# Substitutions in a minibinder against MraZ

The target is the transcriptional regulator MraZ from Chlorobium phaeovibrioides.

Target sequence: MAGFIGKERHSIDEKGRLMIPARFRRKFADAGSCDGGASEYGRFGALYVMKTSDGSLELYEPSVWEGMGKSISALSDFNPEERLLKTLMYECLEMVELDRQGRIPLSREFLEHAGISGEVVILGADTKMIVWEPARLRGVVDGSSGRFAALAGRYF

Starting binder sequence: GAEELRELIAAAERLMREEAAKMERIAREVSSEEERARQLGQAGSVYGLLEMVRQELKRRLAEVLQ

Modelled complex:
Amino acid sequence: MAGFIGKERHSIDEKGRLMIPARFRRKFADAGSCDGGASEYGRFGALYVMKTSDGSLELYEPSVWEGMGKSISALSDFNPEERLLKTLMYECLEMVELDRQGRIPLSREFLEHAGISGEVVILGADTKMIVWEPARLRGVVDGSSGRFAALAGRYF
Amino acid sequence: GAEELRELIAAAERLMREEAAKMERIAREVSSEEERARQLGQAGSVYGLLEMVRQELKRRLAEVLQ
């Protein structure tokens, strides 16, 4: 599926809400409830938010989550290792609903994980959106530019 | 304790290898470009979740060993 493509700067409001860019919201409407019918994902749509180990947040539309949810639920509740792993995986995830203005609430735990206190950059990455604190993103880009150049020199 | 955390880390790493193998199979066996991208995206996200869990377990292990 052609997903969310682009880069935009936004802010978290004082209530911890993030405006989802209109072009990304349009993709949800095209895939979902354009007739205004009831959905299990709320009146204006929903997203799943995931913490990442590199310190960003990833946002998924529900159809992507359904595939991920199957993989997580395949872990056995009867195996103590798999039960704990499943629990920890769910702790890294949260379903959030868009409000009428197209905003989603981000919990303090998720904002703290990502180092977000105000300004963010939202990247469209095909099947997901990635939300970065701007200085963290710049650090990742600057660090990988040198590594990419070094790797390219070895293979080209 | 520390031994239990090491076992959990190993379990997460095993599951990550299983997801990586799944991604290799999808890349090799799914001919539709659109469906291949969708399945790789889903498997990659599960891999990312397991990586996040692995890092949290490592952090807990470091705390126990201090």
């Amino acid at each position: 599926m052609a997903g969310f493509i682009g880069k935009e700067r936004h802010s978290i409001d004082e209530k911890g809400r993030l405006m989802i860019p209109a072009r990304f919201r349009r993709k949800f409407a095209d895939a979902g409830s354009c007739d205004g019918g009831a959905s299990e994902y709320g009146r204006f749509g929903a997203l799943y938010v995931m913490k990442t180990s590199d310190g960003s947040l990833e946002l998924y539309e529900p159809s992507v989550w359904e595939g991920m949810g199957k993989s997580i639920s395949a872990l056995s509740d009867f195996n103590p290792e798999e039960r704990l792993l499943k629990t920890l995986m769910y702790e890294c995830l949260e379903m959030v609903e868009l409000d009428r203005q197209g905003r989603i609430p981000l919990s303090r735990e998720f904002l703290e994980h990502a180092g977000i206190s105000g300004e963010v950059v939202i990247l469209g990455a095909d099947t997901k959106m990635i939300v970065w604190e701007p200085a963290r993103l710049r650090g990742v880009v600057d660090g990988s530019s040198g590594r990419f150049a070094a790797l390219a020199g070895r293979y080209f | 304790g520390a031994e239990e955390l090491r076992e959990l880390i190993a379990a997460a790493e095993r599951l990550m290898r299983e997801e990586a193998a799944k991604m290799e199979r999808i890349a090799r066996e799914v001919s539709s470009e659109e469906e291949r991208a969708r399945q790789l995206g889903q498997a990659g996200s599960v891999y990312g979740l397991l990586e996040m869990v692995r890092q949290e377990l490592k952090r807990r292990l470091a705390e126990v060993l201090q």

All structures and binding effects described here are computed, not measured.

## 1. S31K

The starting binder serves as the first parent sequence. S31K replaces a loop serine that has no stable contact with the target. Taken on its own, the substitution is predicted to be binding-neutral. The lysine finds no lasting partner either, which probably explains the result, and it is not kept.

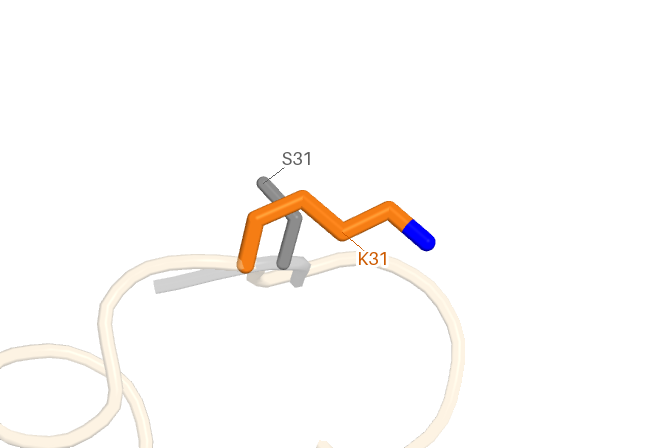
S31K, with the old side chain in gray and the new one in orange; target residues, otherwise blue, are too distant to appear. Dashes in these pictures mark polar contacts in a single prediction; the discussion ignores those that don't recur across predictions.

## 2. L8M, L57T and R60V

In the parent sequence, binder L8 rests against target E81 and L84, while binder L57 lies on target L88 and binder R60 grazes it. After L8M, L57T and R60V, the predicted affinity is far lower. The binder cannot be placed reliably on the target, so contacts offer no explanation and no single substitution can be blamed. All three are dropped.

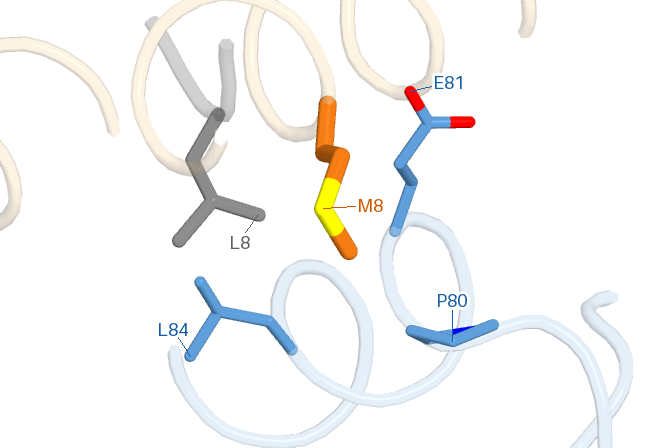
L8M with target P80, E81 and L84.

## 3. A11L and G41Q

Binder A11, in helix 1, only just reaches target E81 and L85, and binder G41, in helix 2, brushes target T127. The binder bearing A11L and G41Q outperforms the parent sequence in the prediction.

The leucine settles against target E81, E82 and L85, whereas the glutamine makes only light contact with target Y60, T127 and K128. Better filling of the space beside helix 1 is a plausible cause, although the two effects are not separated. This design becomes the parent sequence.

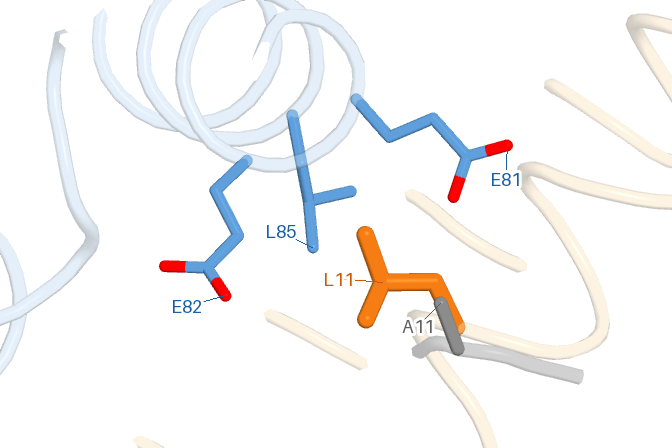
A11L with target E81, E82 and L85.

## 4. Q41Y

Q41Y puts an aromatic ring where the binder's glutamine lightly touches target Y60, T127 and K128. Taken on its own, it appears to disfavor binding in the model.

The tyrosine lies against all three residues and target V64, and hydrogen-bonds to target T127. However, binder Q42 loses its contact with target G67, and binder S45 loses its hydrogen bond to target Y60. The ring may gain its contacts by displacing its neighbors. Glutamine stays.

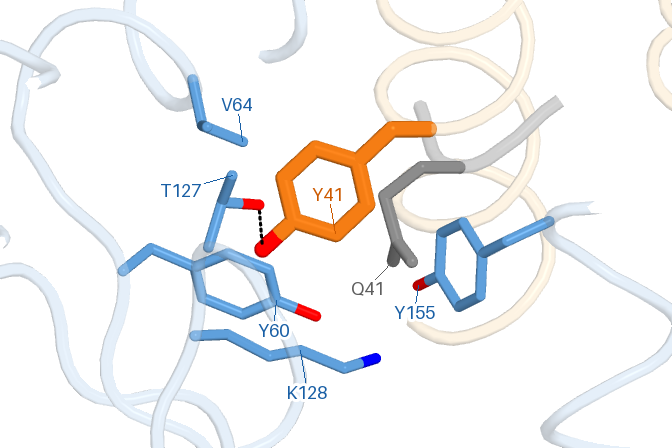
Q41Y with target Y60, V64, T127 and K128.

## 5. Q41E and V53L

This design makes the lightly engaged binder Q41 acidic and enlarges binder V53, which sits on target L88 and M89. After Q41E and V53L, the computed affinity is much lower. No dependable bound structure emerges, leaving it unclear whether the charge, the bulk or both are responsible. Neither substitution is kept.

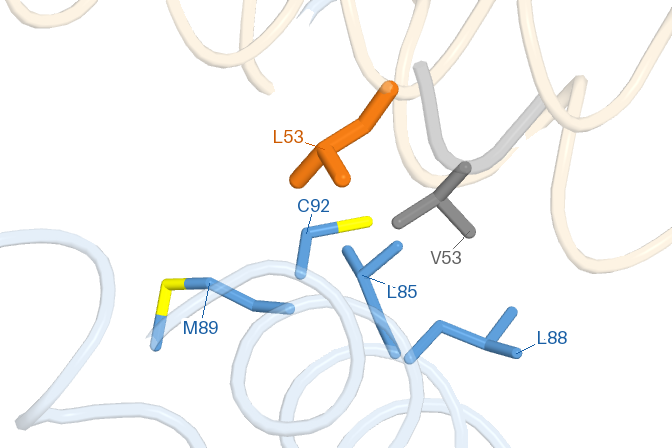
V53L with target L85, L88, M89 and C92.

## 6. Q42I

Binder Q42, in helix 2, rests on target G67. The binder bearing Q42I is predicted to outperform the parent sequence.

The isoleucine covers target V64 and M68 as well as G67, although binder L15 loses its contact with target L75. A glycine leaves a shallow hollow on a helix, and with nonpolar residues around it, this one probably suits a hydrophobic side chain better than an amide. Q42I is carried forward.

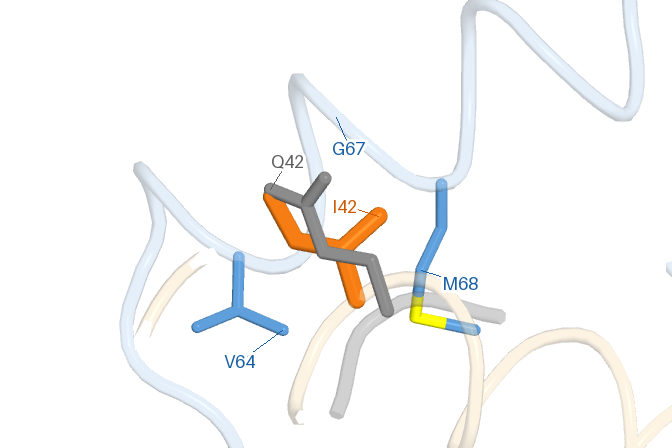
Q42I with target V64, G67 and M68.

## 7. E7R

Binder E7, in helix 1, holds a negative charge near the likewise negative target E81. Taken on its own, E7R appears binding-neutral in the calculation. The arginine lies along target E81 and forms a salt bridge with it. Such pairs often yield little where water competes for both charges, which may apply here. The parent sequence is unchanged.

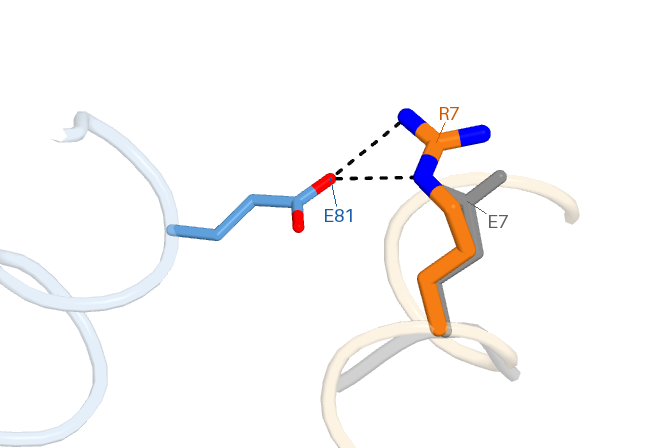
E7R with target E81.

## 8. V53L

In the current parent sequence, binder V53 nestles against target L85, L88 and M89. After V53L alone, the predicted affinity falls sharply.

The leucine keeps those three partners, but binder L49 loses target I72 and L93, and binder L57 loses target L88. The longer side chain seems to prop helix 2 away from the hydrophobic surface, an effect that could also have contributed in design 5. Valine is retained.

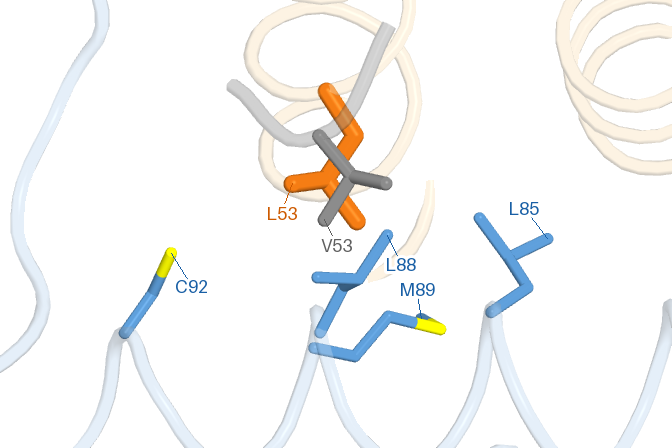
V53L with target L85, L88, M89 and C92.

## 9. E7H

E7H again removes the binder's negative charge near target E81. The binder bearing it performs like the parent sequence in the model. The histidine only grazes that glutamate and is not kept. Together with design 7, this suggests that the repulsion costs little in this background.

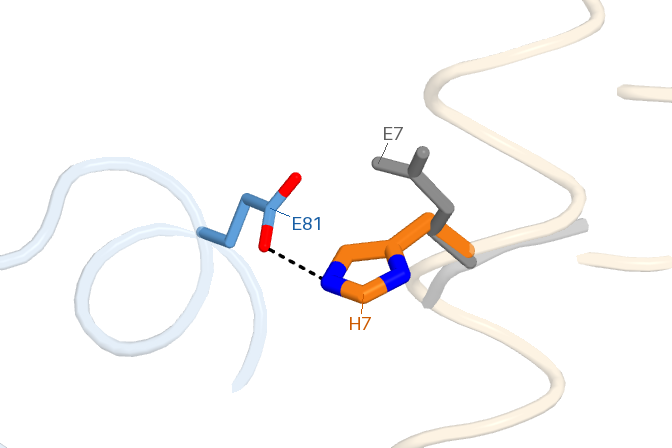
E7H with target E81.

## 10. E51I

Binder E51, in helix 2, makes marginal contact with target S53. By itself, E51I is expected to be binding-neutral. The isoleucine touches that serine just as lightly, so its nonpolar surface probably goes unused. The parent sequence stands.

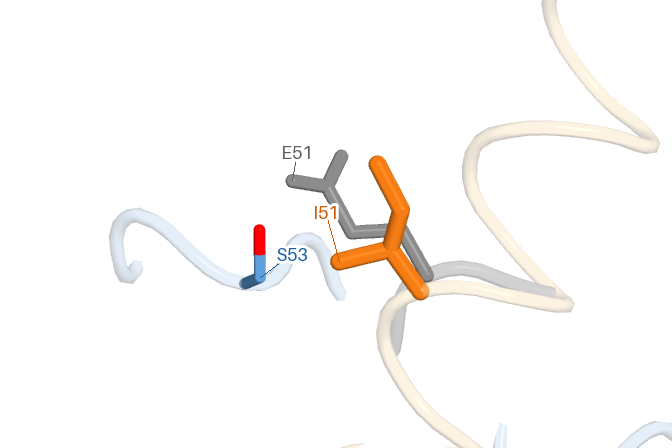
E51I with target S53.

## 11. E7R, Q41G and E56N

Binder E7 remains near target E81, and binder E56 has no stable partner. Binder Q41 now lies against target V64 and T127, with a hydrogen bond to the latter. After E7R, Q41G and E56N, the predicted affinity is higher.

The arginine forms its salt bridge with target E81, the restored glycine only skims target T127, and the asparagine just reaches target C92. Because E7R alone is neutral on the same parent sequence, the gain presumably needs at least one of the other changes. Less crowding at binder position 41 or the removal of an acid at 56 could help, but the contacts do not settle this. All three are carried forward.

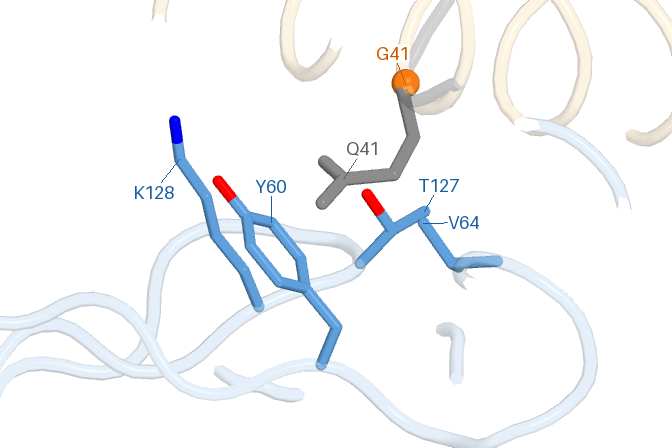
Q41G with target Y60, V64, T127 and K128.

## 12. R60K

Binder R60, late in helix 2, brushes target L88 and E91. The binder bearing R60K is predicted to match the parent sequence. The lysine keeps the charge but holds no lasting contact, suggesting that the arginine's light contacts add little. It is not adopted.

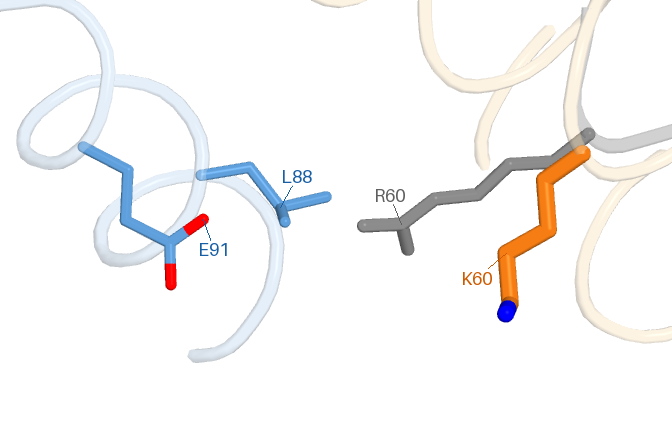
R60K with target L88 and E91.

## 13. I42E and N56R

Binder I42 covers target V64, G67 and M68, and binder N56 grazes target C92. Taken together, I42E and N56R appear to disfavor binding in the model.

The arginine gains a salt bridge with target E91, while the glutamate keeps target V64 and G67 but loses M68. Placing a charge on this nonpolar patch may cost more than the new bridge returns, though neither substitution is tested alone. Both are dropped.

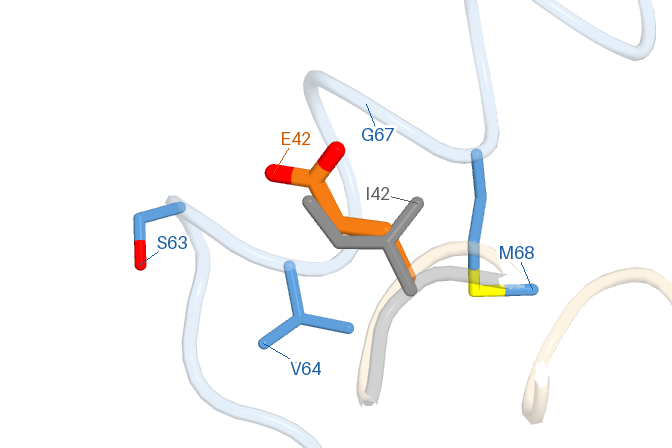
I42E with target S63, V64, G67 and M68.

## 14. I42E and V53L

This design alters binder I42, on target V64, G67 and M68, and binder V53, on target L88 and M89. After I42E and V53L, the modelled affinity is far lower.

The glutamate retains only target G67. The leucine adds target L85, but binder S45, M52 and L57 lose their contacts with target Y60, H113 and L88, respectively. Losses spread along helix 2 recall design 8 and again suggest a poorly seated helix. The parent sequence is retained.

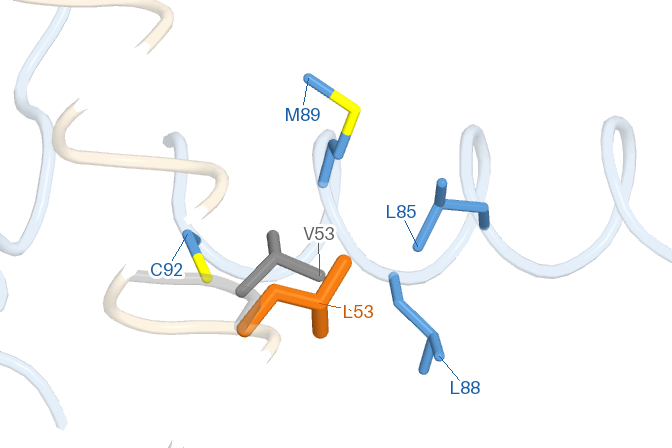
V53L with target L85, L88, M89 and C92.

## 15. E4L, Q55F and L57Q

Binder E4 skims target L84, binder Q55 rests on target S53, and binder L57 lies on target L88. The binder bearing E4L, Q55F and L57Q performs like the parent sequence in the prediction.

The new leucine lightly touches target E81 and L84, and the other two positions keep their partners. Binder V53 gains target L85, while binder L8 and I42 lose target E81 and M68, respectively. These positions may be tolerant, or opposing effects may cancel. None of the substitutions is kept.

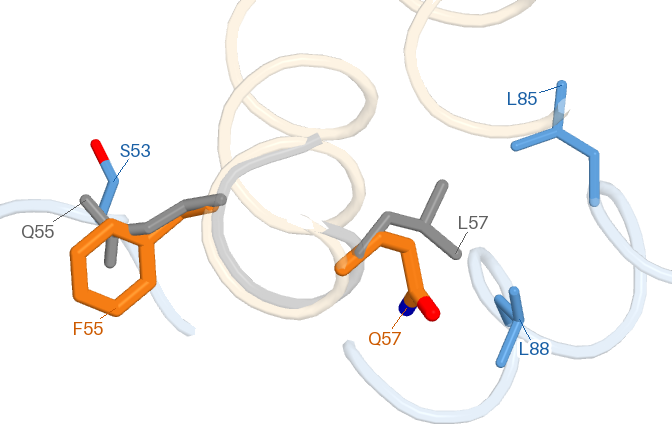
Q55F and L57Q with target S53, L85 and L88.

## 16. E4D and M52R

Binder E4 just reaches target L84, whereas binder M52 sits among target K51, T52, S53, C92 and H113. As a pair, E4D and M52R are predicted to disfavor binding.

The aspartate has no stable contact. The arginine keeps most of the methionine's packing and hydrogen-bonds to target H113, but brings a positive charge close to target K51. Binder I42 also loses target M68. Repulsion at this closely packed site is a likely cause, although E4D may contribute. Both are dropped.

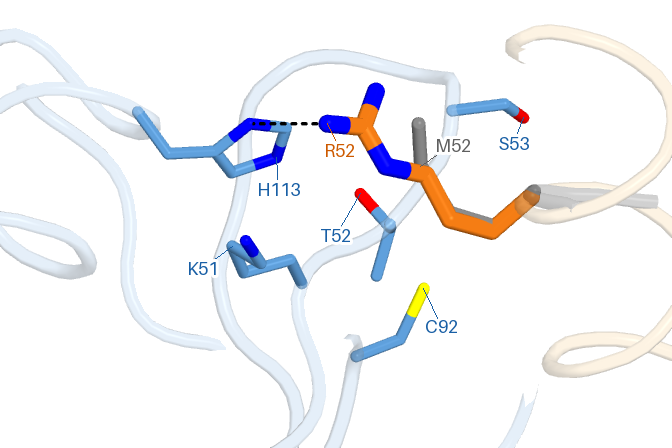
M52R with target K51, T52, S53, C92 and H113.

## 17. L11S, L49F and Q55M

Binder L11 lies against target E81, E82 and L85, binder L49 fits among target M50, I72, M89 and L93, and binder Q55 meets target S53. After L11S, L49F and Q55M, the computed affinity is much lower.

The serine only grazes target E81 and L85. The phenylalanine adds target W65 and M68, and the methionine stays on target S53. Binder L8 also gains target L85, and binder R14 forms a salt bridge with target E82. Lost packing at binder position 11, crowding at 49, or both may outweigh these additions. The parent sequence stands.

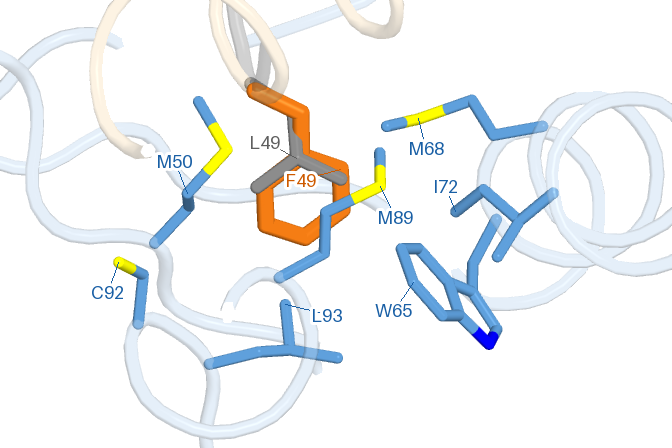
L49F with target M50, W65, M68, I72, M89 and L93.

## 18. V53G

V53G removes the binder side chain that rests on target L88 and M89. The binder bearing it is predicted to underperform the parent sequence by a wide margin.

The glycine makes only faint contact with target L85, which binder A12 now also meets. The substitution probably leaves a cavity and may destabilize helix 2. Since leucine also fares badly here, the site appears to need a closely matched size. Valine stays.

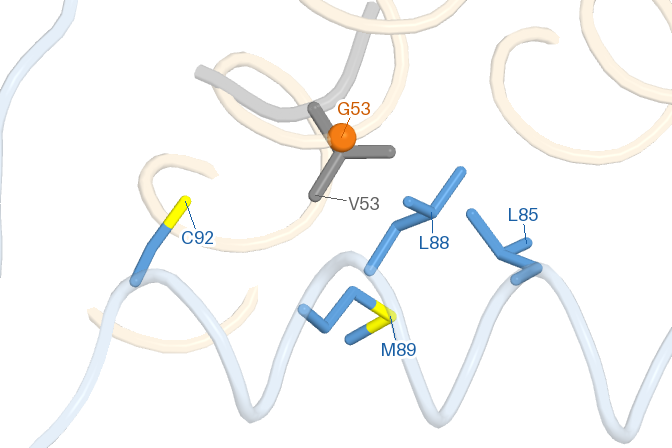
V53G with target L85, L88, M89 and C92.

## 19. A37I, L57V and R60N

Binder A37 brushes target D126, binder L57 lies on target L88, and binder R60 skims target L88 and E91. Taken together, A37I, L57V and R60N appear binding-neutral in the calculation.

The isoleucine sits more fully against target D126, the valine scarcely reaches target L88, and the asparagine has no lasting partner. Binder L8 trades target E81 for L85, which binder V53 also gains. Small gains and losses may balance, and the substitutions are not kept.

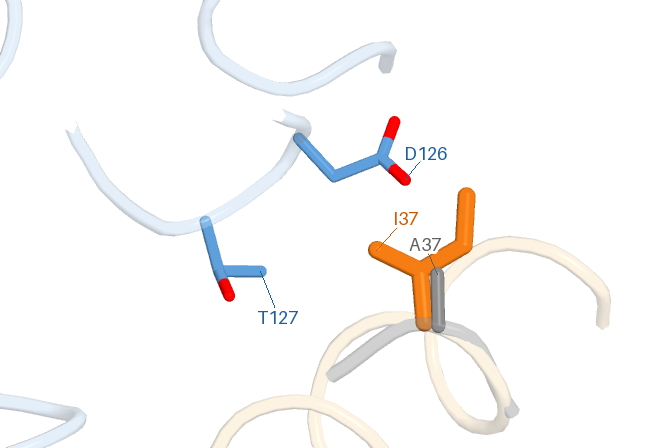
A37I with target D126 and T127.

## The best design and what MraZ favors

Design 11 is the best overall, with a confidently modelled interface and far better predicted binding than the starting binder. It carries E7R, A11L, Q42I and E56N, with position 41 returned to glycine.

Final binder sequence: GAEELRRLIALAERLMREEAAKMERIAREVSSEEERARQLGIAGSVYGLLEMVRQNLKRRLAEVLQ

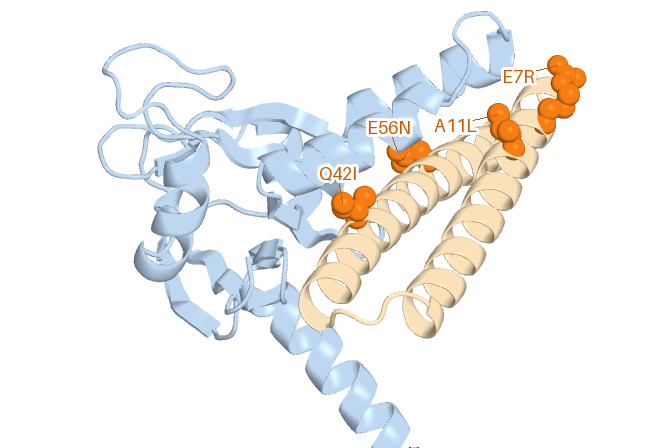
The final complex, with the target in pale blue, the binder in pale orange and the side chains that differ from the start as orange spheres.

The predictions favor a closely fitted, mostly hydrophobic face on binder helix 2. The clearest preferences are a nonpolar isoleucine at position 42, over target V64, G67 and M68, and a valine at 53, against target L88 and M89. Binder L49 and M52 make broad contacts and seem best retained, although each is changed only alongside other residues. Binder S45, V46 and L50 complete this face but are never varied.

On helix 1, the favored designs have leucines at 8 and 11, against the target helix spanning E81 to L85. Arginine at binder position 7, glycine at 41 and asparagine at 56 are favored as a set. Binder positions 31, 51 and 60 tolerate the single substitutions tried.

The predictions argue against leucine or glycine at binder position 53 and tyrosine at 41. Less directly, they also argue against an acid at 42 and a positive charge at 52, beside target K51. Added contacts and salt bridges do not reliably improve predicted binding, so side chains that fill nonpolar space without unseating helix 2 are the better choice.